The target is an AraC-type arabinose-binding/dimerisation domain-containing protein known from metagenomes, and the binder is a nanobody; both are numbered sequentially along the chains shown, not by an antibody scheme.

Target sequence: MKPFRSFARFQIRWKEALGRPECPYLYRWTFLFFGYSIRLHHWLKSDDRRCFHDHSSSLISIILRGHYINVTPTGRHHVKAGSIWRAKAESRHYLDIPKGGAWTLLFFGRPYRKWCFWVDGHRRMRPLKYFHKYGIIQDENYQ

Starting binder sequence: DVQLQASGGGSVQAGGSLRLSCVASQNLFYNYILGWYRQVPGSQRERVALIYQDDEDYAGSVEGRFTISRDNAKNSIYLQMNNLKPEDSAVYYCRAQDYGVYWGQGTQVTVSS

Predicted starting complex, target first:
Amino acid sequence: MKPFRSFARFQIRWKEALGRPECPYLYRWTFLFFGYSIRLHHWLKSDDRRCFHDHSSSLISIILRGHYINVTPTGRHHVKAGSIWRAKAESRHYLDIPKGGAWTLLFFGRPYRKWCFWVDGHRRMRPLKYFHKYGIIQDENYQ
Amino acid sequence: DVQLQASGGGSVQAGGSLRLSCVASQNLFYNYILGWYRQVPGSQRERVALIYQDDEDYAGSVEGRFTISRDNAKNSIYLQMNNLKPEDSAVYYCRAQDYGVYWGQGTQVTVSS
């Protein structure tokens, strides 16, 4: 049983490193409360750029520092500090993070679905299955 | 390099339970696929259970009986094995995967009728 699926009153997750221990692509601070979450992200490297992904809830993102490219099926969108954007959980994207990284503050609603990668543009695949099949290639995304 | 050390194997009668543990030499982040495989002599290692972030995957033969879990503070994963059957007898290996694949040494599980 995973603690953050219980919708407990609150939990704090402090500076989780996502990716390899020696070269994480993201540091994350999370405050969970009644299923909602506020997350501070320090992006160091891009998302997996092989496929778009979606989310478990709708979200609001505020770019605090730096900039990045939000890549969606409709194109590449440059996002800079001070920008605010919203996405439905079903929206598909990945972030292309330039050198220098970015800081973002995110507000997530309560999870109501499981997020997936979109393979072949229309087939959803859970992250475990995706990475088990195709590998984790985050190191190759950095230049 | 990630080094993995498995423990917790042993002998039990059918219907019994065991808990396997695997300790990593460094912090396991949510971006590792972690899991357990097993092998009987003369066969290939087969997947038992995998965990990645909040997602779990089980082989059909163990679903409902085995539970994988992780404790990042202890650099550890666990396999809780309940209602054990003789066909569960095998050497169990823990495995971690990021870009590379890392195996622990095996721990023997023997289930008698």

Everything below about structure or binding was computed from modelled complexes of the two proteins, and none of it was measured.

The first design carried Tyr30Asp, in CDR1. The substitution likely made the nanobody a tighter binder than the starting design, and it became the working design. Tyr30 had packed against the target's Glu16. Asp30 instead formed a salt bridge with the target's Arg13, on a strand, and the modelled pose shifted. Neighbouring Asn31 gained hydrogen bonds to Glu16 and Arg28, and Ile33 now also packed on Leu128. A plausible reason is charge: an acid suits a strand surface that offers arginines.

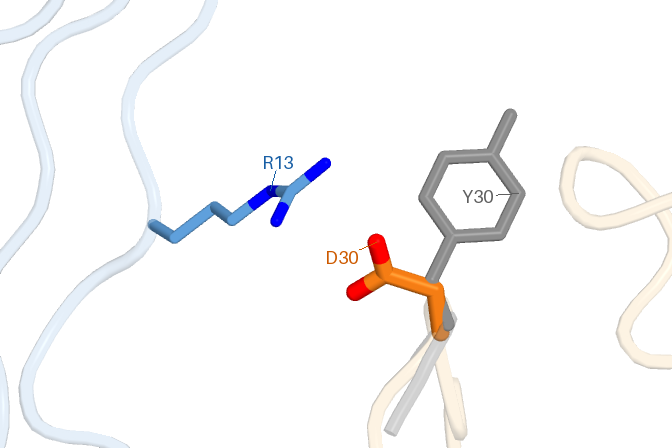
Close-up of Tyr30Asp with the target's Arg13, the old binder laid onto the new pose; the old side chain is gray, the new one orange and the target's residue blue. These views use one predicted model apiece and draw its polar contacts as dashes; some don't hold up in repeat predictions, and the text doesn't count them.

Next came Asp55Asn, in CDR2. It was the Asp55Asn variant whose binding was assessed here, and that binding was predicted to be far weaker than that of the working design, which stayed as it was. Asp55 had packed on the target's Arg126 and Leu128 and held a salt bridge with Arg126. For Asn55 the modelling gave no dependable placement, so its contacts cannot be described. Asparagine is close to aspartate in size but has no charge, so the lost salt bridge is the likely cause.

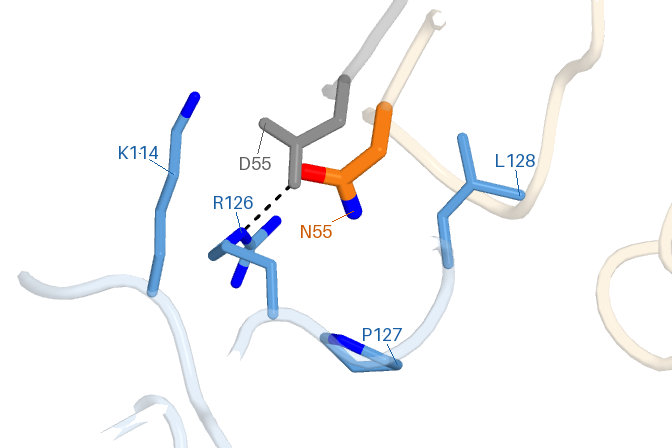
Close-up of Asp55Asn with the target's Lys114, Arg126, Pro127 and Leu128.

Tyr52Lys also fell in CDR2. The variant, modelled in complex with the target, was seemingly a much weaker binder, and the working design was kept. Tyr52 had packed on Pro127, Leu128 and Phe131, a greasy stretch of a target helix. No trustworthy pose came out for Lys52. A charged, flexible chain in place of an aromatic ring probably suited that nonpolar surface badly.

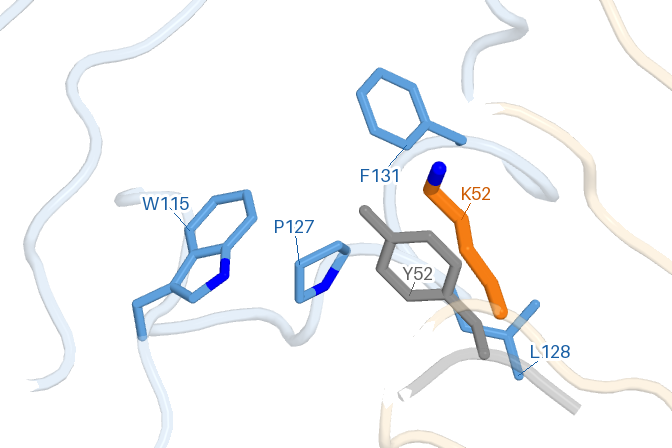
Close-up of Tyr52Lys with the target's Trp115, Pro127, Leu128 and Phe131.

The following design returned to position 55 with Asp55Arg. With this substitution applied, binding to the target was presumably reduced, and by a large margin, so it was not carried forward. The original aspartate paired with the target's Arg126; the modelled position of Arg55 could not be relied on. Here the substitution reversed the charge, and an arginine facing Arg126 would be expected to repel it.

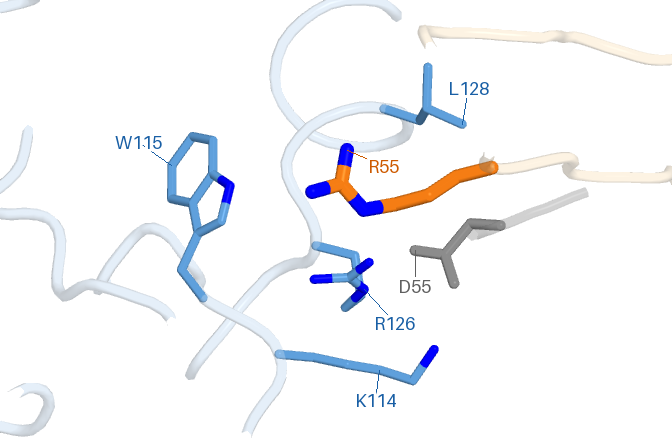
Close-up of Asp55Arg with the target's Lys114, Trp115, Arg126 and Leu128.

Asp55Tyr/Tyr99Phe joined a CDR2 substitution to one in CDR3. The pair likely made the nanobody a much looser binder than the working design, which remained in place. Asp55 had its salt bridge with Arg126, while Tyr99 packed broadly on Gly19, Arg20, Tyr25, Ile136, Ile137 and Gln138 of the target. Neither new side chain was placed with confidence. Loss of the acid at position 55 may well have contributed, as Asn55 and Arg55 also did badly in the predictions, but the share due to Phe99 was not isolated.

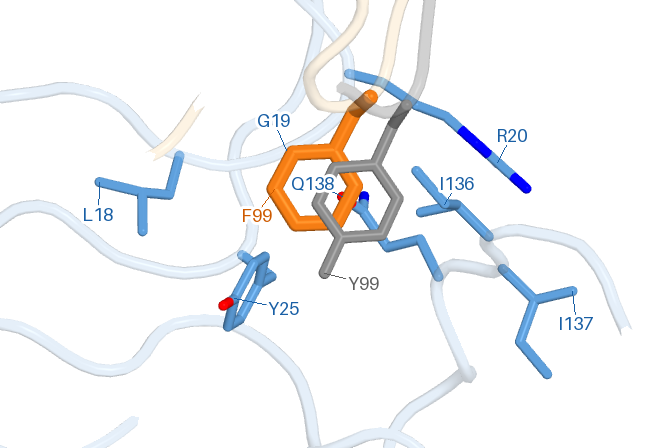
Close-up of Tyr99Phe, from the Asp55Tyr/Tyr99Phe design, laid onto the earlier design's pose, with the target's Leu18, Gly19, Arg20, Tyr25, Ile136, Ile137 and Gln138.

Tyr52Phe made a smaller change at position 52, removing only the hydroxyl. It was the Tyr52Phe variant whose binding was assessed here, and that binding was predicted to be weaker than that of the working design, which was retained. Phe52 kept the packing on Pro127, Leu128 and Phe131. Elsewhere, Leu50 gained packing on His132 and Asp54 a salt bridge with Arg126. The listed contacts therefore do not explain the drop; the missing polar group is the only chemical difference at this position.

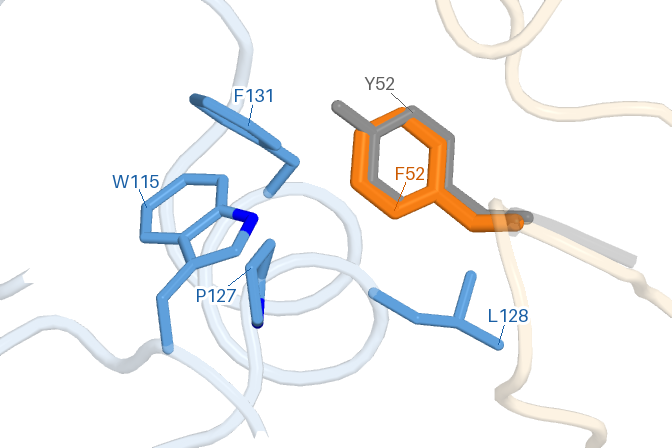
Close-up of Tyr52Phe with the target's Trp115, Pro127, Leu128 and Phe131.

Asn31Asp/Ile33Phe changed two CDR1 positions together. The variant, modelled in complex with the target, was seemingly a much weaker binder, and the working design did not change. Asn31 had made hydrogen bonds to Glu16 and Arg28, and Ile33 had packed on Leu128 and Phe131. Neither replacement had a reliable modelled position. The larger Phe33 may have fitted poorly against the helix, and Asp31 may have disliked Glu16, but this design alone could not separate the two.

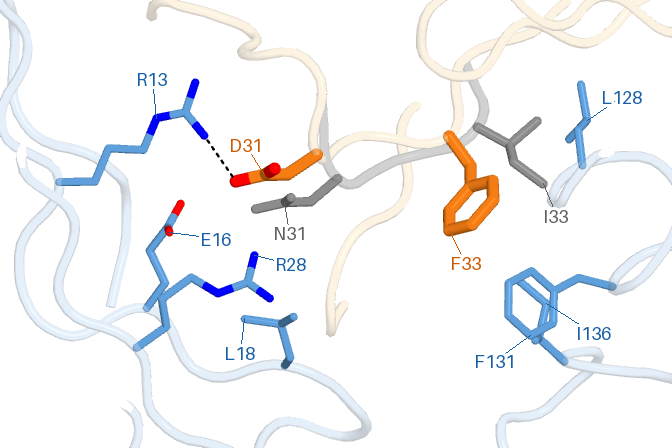
Close-up of Asn31Asp/Ile33Phe with the target's Arg13, Glu16, Leu18, Arg28, Leu128, Phe131 and Ile136.

Tyr99Trp exchanged one large aromatic for another in CDR3. With it applied, binding to the target was presumably maintained, and the working design was kept. Trp99 packed on Arg20, Pro21 and Gln138, a narrower set than Tyr99 had. The pose shifted: Asn31 lost its hydrogen bonds to Glu16 and Arg28, while Asp54 gained a salt bridge and a backbone hydrogen bond to Arg126, and Asp55 gained packing on Pro127. These gains and losses may have roughly cancelled.

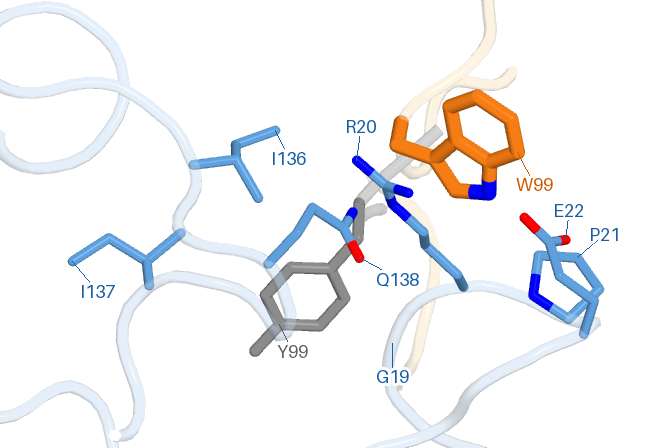
Close-up of Tyr99Trp with the target's Gly19, Arg20, Pro21, Glu22, Ile136, Ile137 and Gln138.

Asn31Asp was then tried by itself. It likely made the nanobody neither a tighter nor a looser binder than the working design, which still kept Asn31. Asp31 lost the hydrogen bonds to Glu16 and Arg28 and packed on Leu18 instead, while Asp54 and Asp55 gained the same contacts with Arg126 and Pro127 as in the Trp99 design. Those gains may have offset the losses. The result also suggests that the trouble with Asn31Asp/Ile33Phe came from Phe33, or from the pairing, rather than from Asp31 alone.

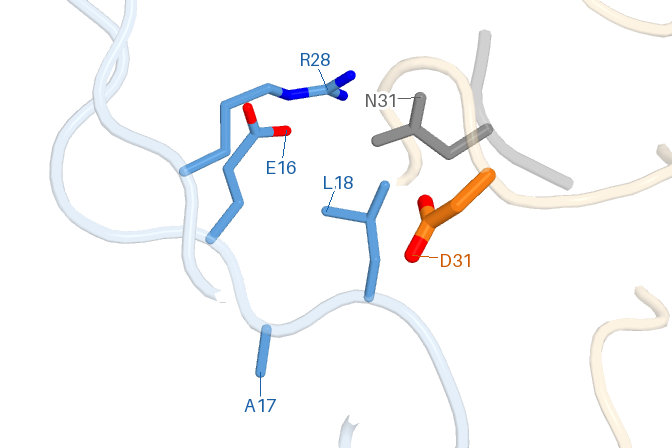
Close-up of Asn31Asp with the target's Glu16, Ala17, Leu18 and Arg28.

Tyr99Glu put an acid where the CDR3 tyrosine had been. It was the Tyr99Glu variant whose binding was assessed here, and that binding was predicted to be far weaker than that of the working design, which stood. Tyr99 had spread over Gly19, Arg20, Tyr25, Ile136, Ile137 and Gln138, whereas Glu99 could not be placed with confidence. The likely problem is a negative charge, without an aromatic ring, on a patch containing two isoleucines and a tyrosine.

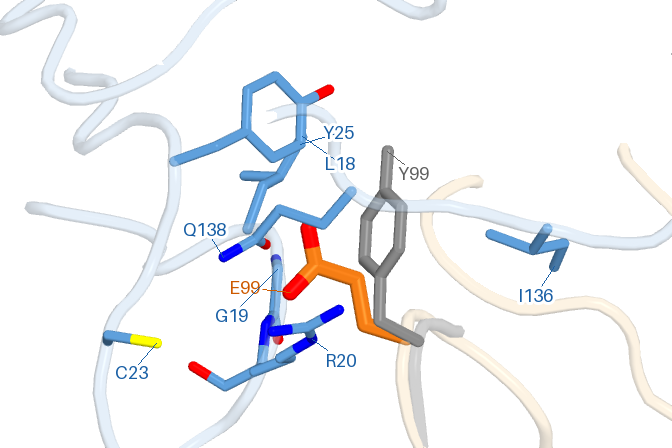
Close-up of Tyr99Glu, laid onto the earlier design's pose, with the target's Leu18, Gly19, Arg20, Cys23, Tyr25, Ile136 and Gln138.

Gly100Tyr added a side chain next door in CDR3. The variant, modelled in complex with the target, was seemingly a stronger binder, and it became the working design. Gly100 had made no steady contact. Tyr100 packed on Pro21 and formed a hydrogen bond to Glu22, both in a target loop. The pose shifted as well: Asp30 gained a salt bridge with Arg28, and Asn31 exchanged its bonds to Glu16 and Arg28 for one to the backbone of Gly19. Tyrosine probably suited the loop because it offers both a ring for proline and a polar group for glutamate.

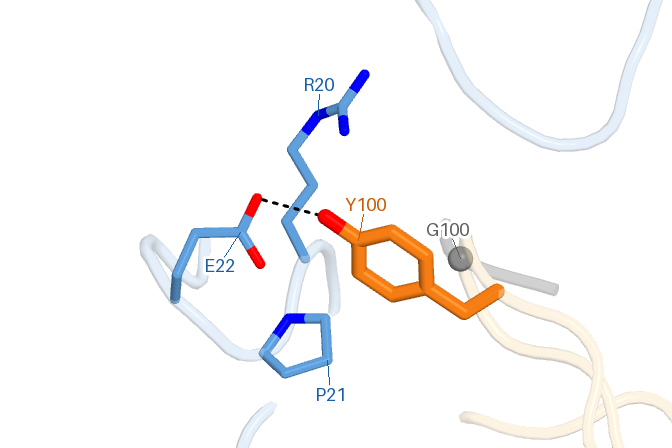
Close-up of Gly100Tyr with the target's Arg20, Pro21 and Glu22.

Phe29Tyr/Ile33Leu was a double substitution in CDR1. With both applied, binding to the target was presumably much reduced, so the Tyr100 design was kept. Phe29 had packed on Gln11, Arg13 and Glu16; Tyr29 kept only the last two. Ile33 had packed on Leu128, Phe131 and Ile136; Leu33 packed on Phe131 and His132. The altered shape at position 33 may have loosened its fit to the nonpolar pocket, but the two effects were not separated, and many contacts survived for so large a predicted drop.

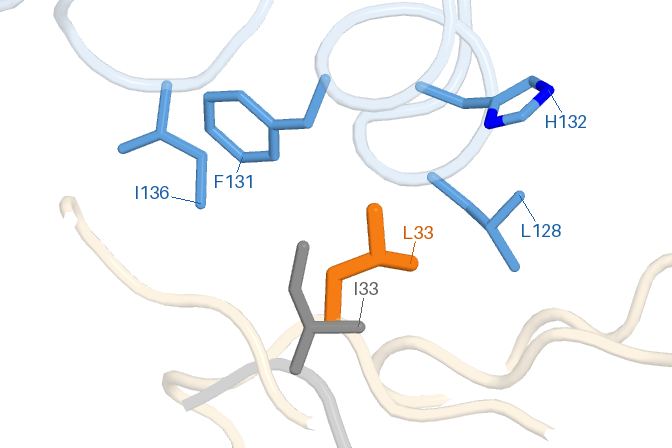
Close-up of Ile33Leu, from the Phe29Tyr/Ile33Leu design, with the target's Leu128, Phe131, His132 and Ile136.

Phe29Gln/Val101Lys paired a CDR1 substitution with one in CDR3. Together they likely made the nanobody a tighter binder than the working design, and they were carried forward. Gln29 packed only on Glu16, fewer neighbours than Phe29 had, and position 101 made no steady contact either before or after. Tyr99 gained packing on Asp139 but lost Ile137, and Asn31 lost its hydrogen bond to the backbone of Gly19. The contacts do not account for the predicted gain, and it cannot be assigned to either substitution.

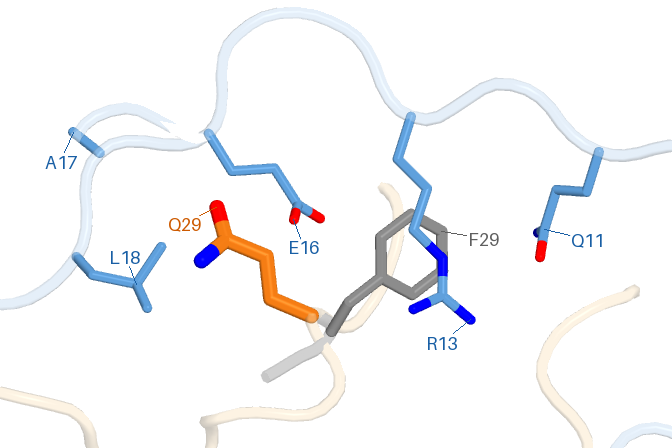
Close-up of Phe29Gln, from the Phe29Gln/Val101Lys design, with the target's Gln11, Arg13, Glu16, Ala17 and Leu18.

Gln29Phe/Tyr100Asp restored the phenylalanine at position 29 and changed the newer tyrosine. It was this double variant whose binding was assessed, and that binding was predicted to be weaker than that of the working design, which was retained. Phe29 packed on Arg13 and Glu16. Asp100 kept only a marginal contact with Pro21 and lost the hydrogen bond to Glu22; Asp30 also lost a salt bridge with Arg39. An acid close to Glu22 would be expected to be unfavourable, though the contribution of Phe29 remains unknown.

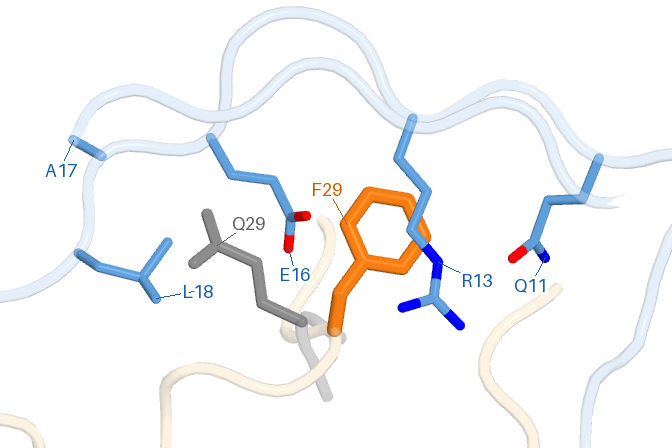
Close-up of Gln29Phe, from the Gln29Phe/Tyr100Asp design, with the target's Gln11, Arg13, Glu16, Ala17 and Leu18.

Tyr99Arg/Tyr102Asn altered two CDR3 tyrosines. The variant, modelled in complex with the target, was seemingly no different as a binder, and the working design was left alone. Tyr99 had packed on Arg20 and Asp139; Arg99 packed on Pro21. Tyr102 had made only a glancing contact with Pro21, and Asn102 made none that lasted. Asp30 lost its salt bridge with Arg39, and Tyr100 its packing on Pro21. Nothing in the contacts shows what compensated for these losses.

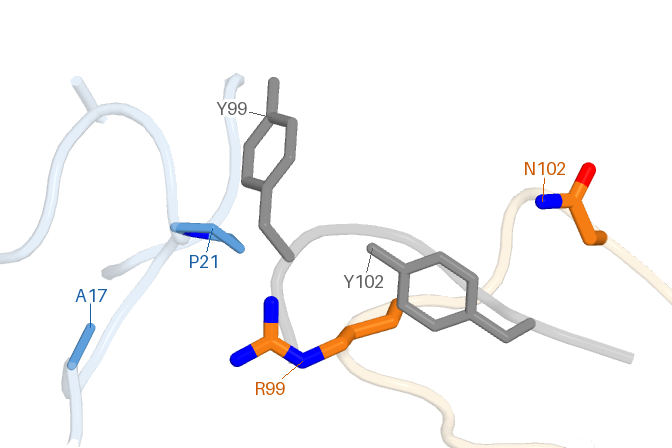
Close-up of Tyr99Arg/Tyr102Asn, the old binder laid onto the new pose, with the target's Ala17 and Pro21.

Tyr99Ser cut the same CDR3 side chain down to a small one. With it applied, binding to the target was presumably reduced, and the substitution was not kept. Ser99 still packed on Arg20 but no longer on Asp139, and Tyr100 lost both its packing on Pro21 and its hydrogen bond to Glu22. The small side chain probably left too little surface to cover this part of the target.

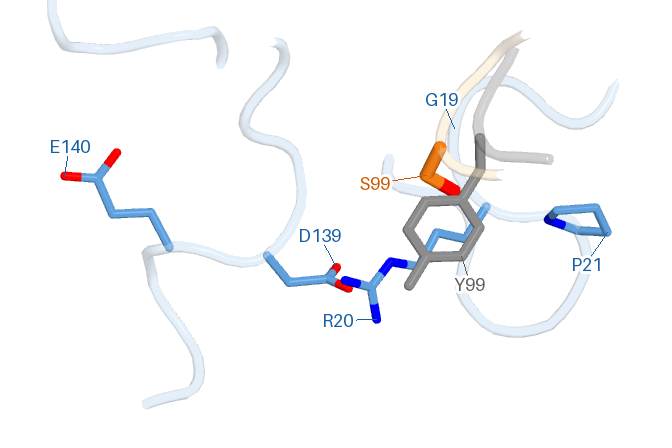
Close-up of Tyr99Ser with the target's Gly19, Arg20, Pro21, Asp139 and Glu140.

Ile51Val/Asp55Ile changed two CDR2 positions. The pair likely made the nanobody a much looser binder than the working design, which was kept. Ile51 had only brushed Leu128. Asp55 had done far more: packing on Arg126, Pro127 and Leu128, a salt bridge with Arg126 and a hydrogen bond to the backbone of Leu128. Neither replacement was confidently placed. Isoleucine cannot supply the charge, which probably mattered most, although Val51 was not tested separately.

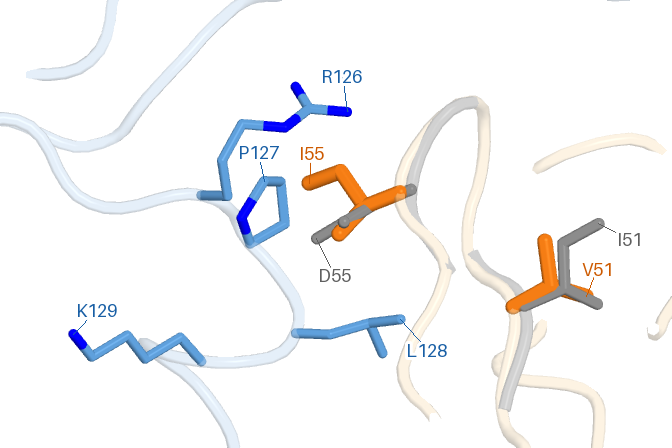
Close-up of Ile51Val/Asp55Ile, laid onto the earlier design's pose, with the target's Arg126, Pro127, Leu128 and Lys129.

Asp54Ile replaced the neighbouring CDR2 acid. It was the Asp54Ile variant whose binding was assessed here, and that binding was predicted to be far weaker than that of the working design, which was retained. Asp54 had packed on Lys114 and bonded to Arg126 through both a salt bridge and its backbone. Ile54 packed on Phe4 and Lys114 instead, and Tyr99 lost its contact with Asp139. A nonpolar side chain cannot pair with Arg126, which is the likely reason.

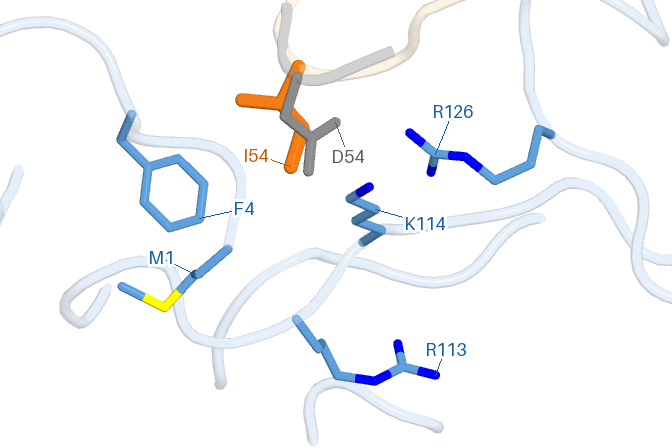
Close-up of Asp54Ile with the target's Met1, Phe4, Arg113, Lys114 and Arg126.

The overall best was the design with Phe29Gln, Tyr30Asp, Gly100Tyr and Val101Lys, predicted to bind far more strongly than the starting nanobody, with moderate confidence in its modelled interface.

Final binder sequence: DVQLQASGGGSVQAGGSLRLSCVASQNLQDNYILGWYRQVPGSQRERVALIYQDDEDYAGSVEGRFTISRDNAKNSIYLQMNNLKPEDSAVYYCRAQDYYKYWGQGTQVTVSS

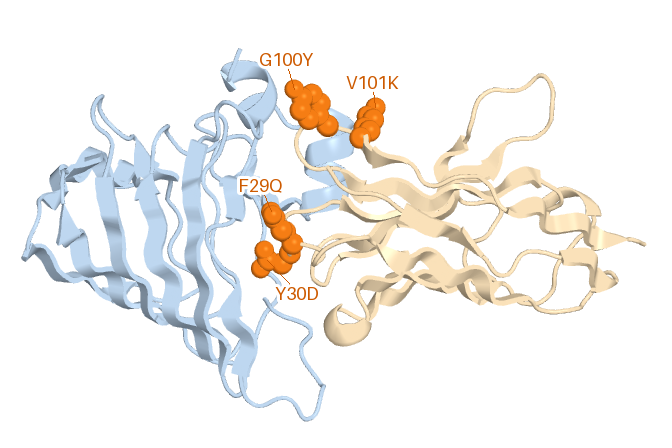
The whole final complex, with the target in pale blue, the binder in pale orange and the side chains that differ from the start as orange spheres.

What the predictions favor for this target is a binder with acids facing its arginines and nonpolar bulk on its helix. In CDR2, position 55 should stay aspartate: every design without it was predicted to be far worse, whether the replacement was neutral, positive, aromatic or aliphatic. Aspartate also looks best at 54, where isoleucine did badly, and both acids meet Arg126. Position 52 wants tyrosine over Pro127, Leu128 and Phe131; phenylalanine was a step down and lysine a large one. In CDR1, Asp30 suits the cluster of Arg13, Arg28 and Arg39, and Ile33 is best left alone, though its two replacements were only tried alongside other changes. Position 31 tolerated either asparagine or aspartate. In CDR3, position 99 accepted tryptophan, and arginine in a paired design, but serine and especially glutamate fared worse, so a large side chain without negative charge is the safer choice. Tyrosine at 100 reaches Pro21 and Glu22, and an acid there is best avoided, with some doubt because Asp100 came paired with Phe29. Gln29 and Lys101 are worth keeping together, since their separate effects are unknown.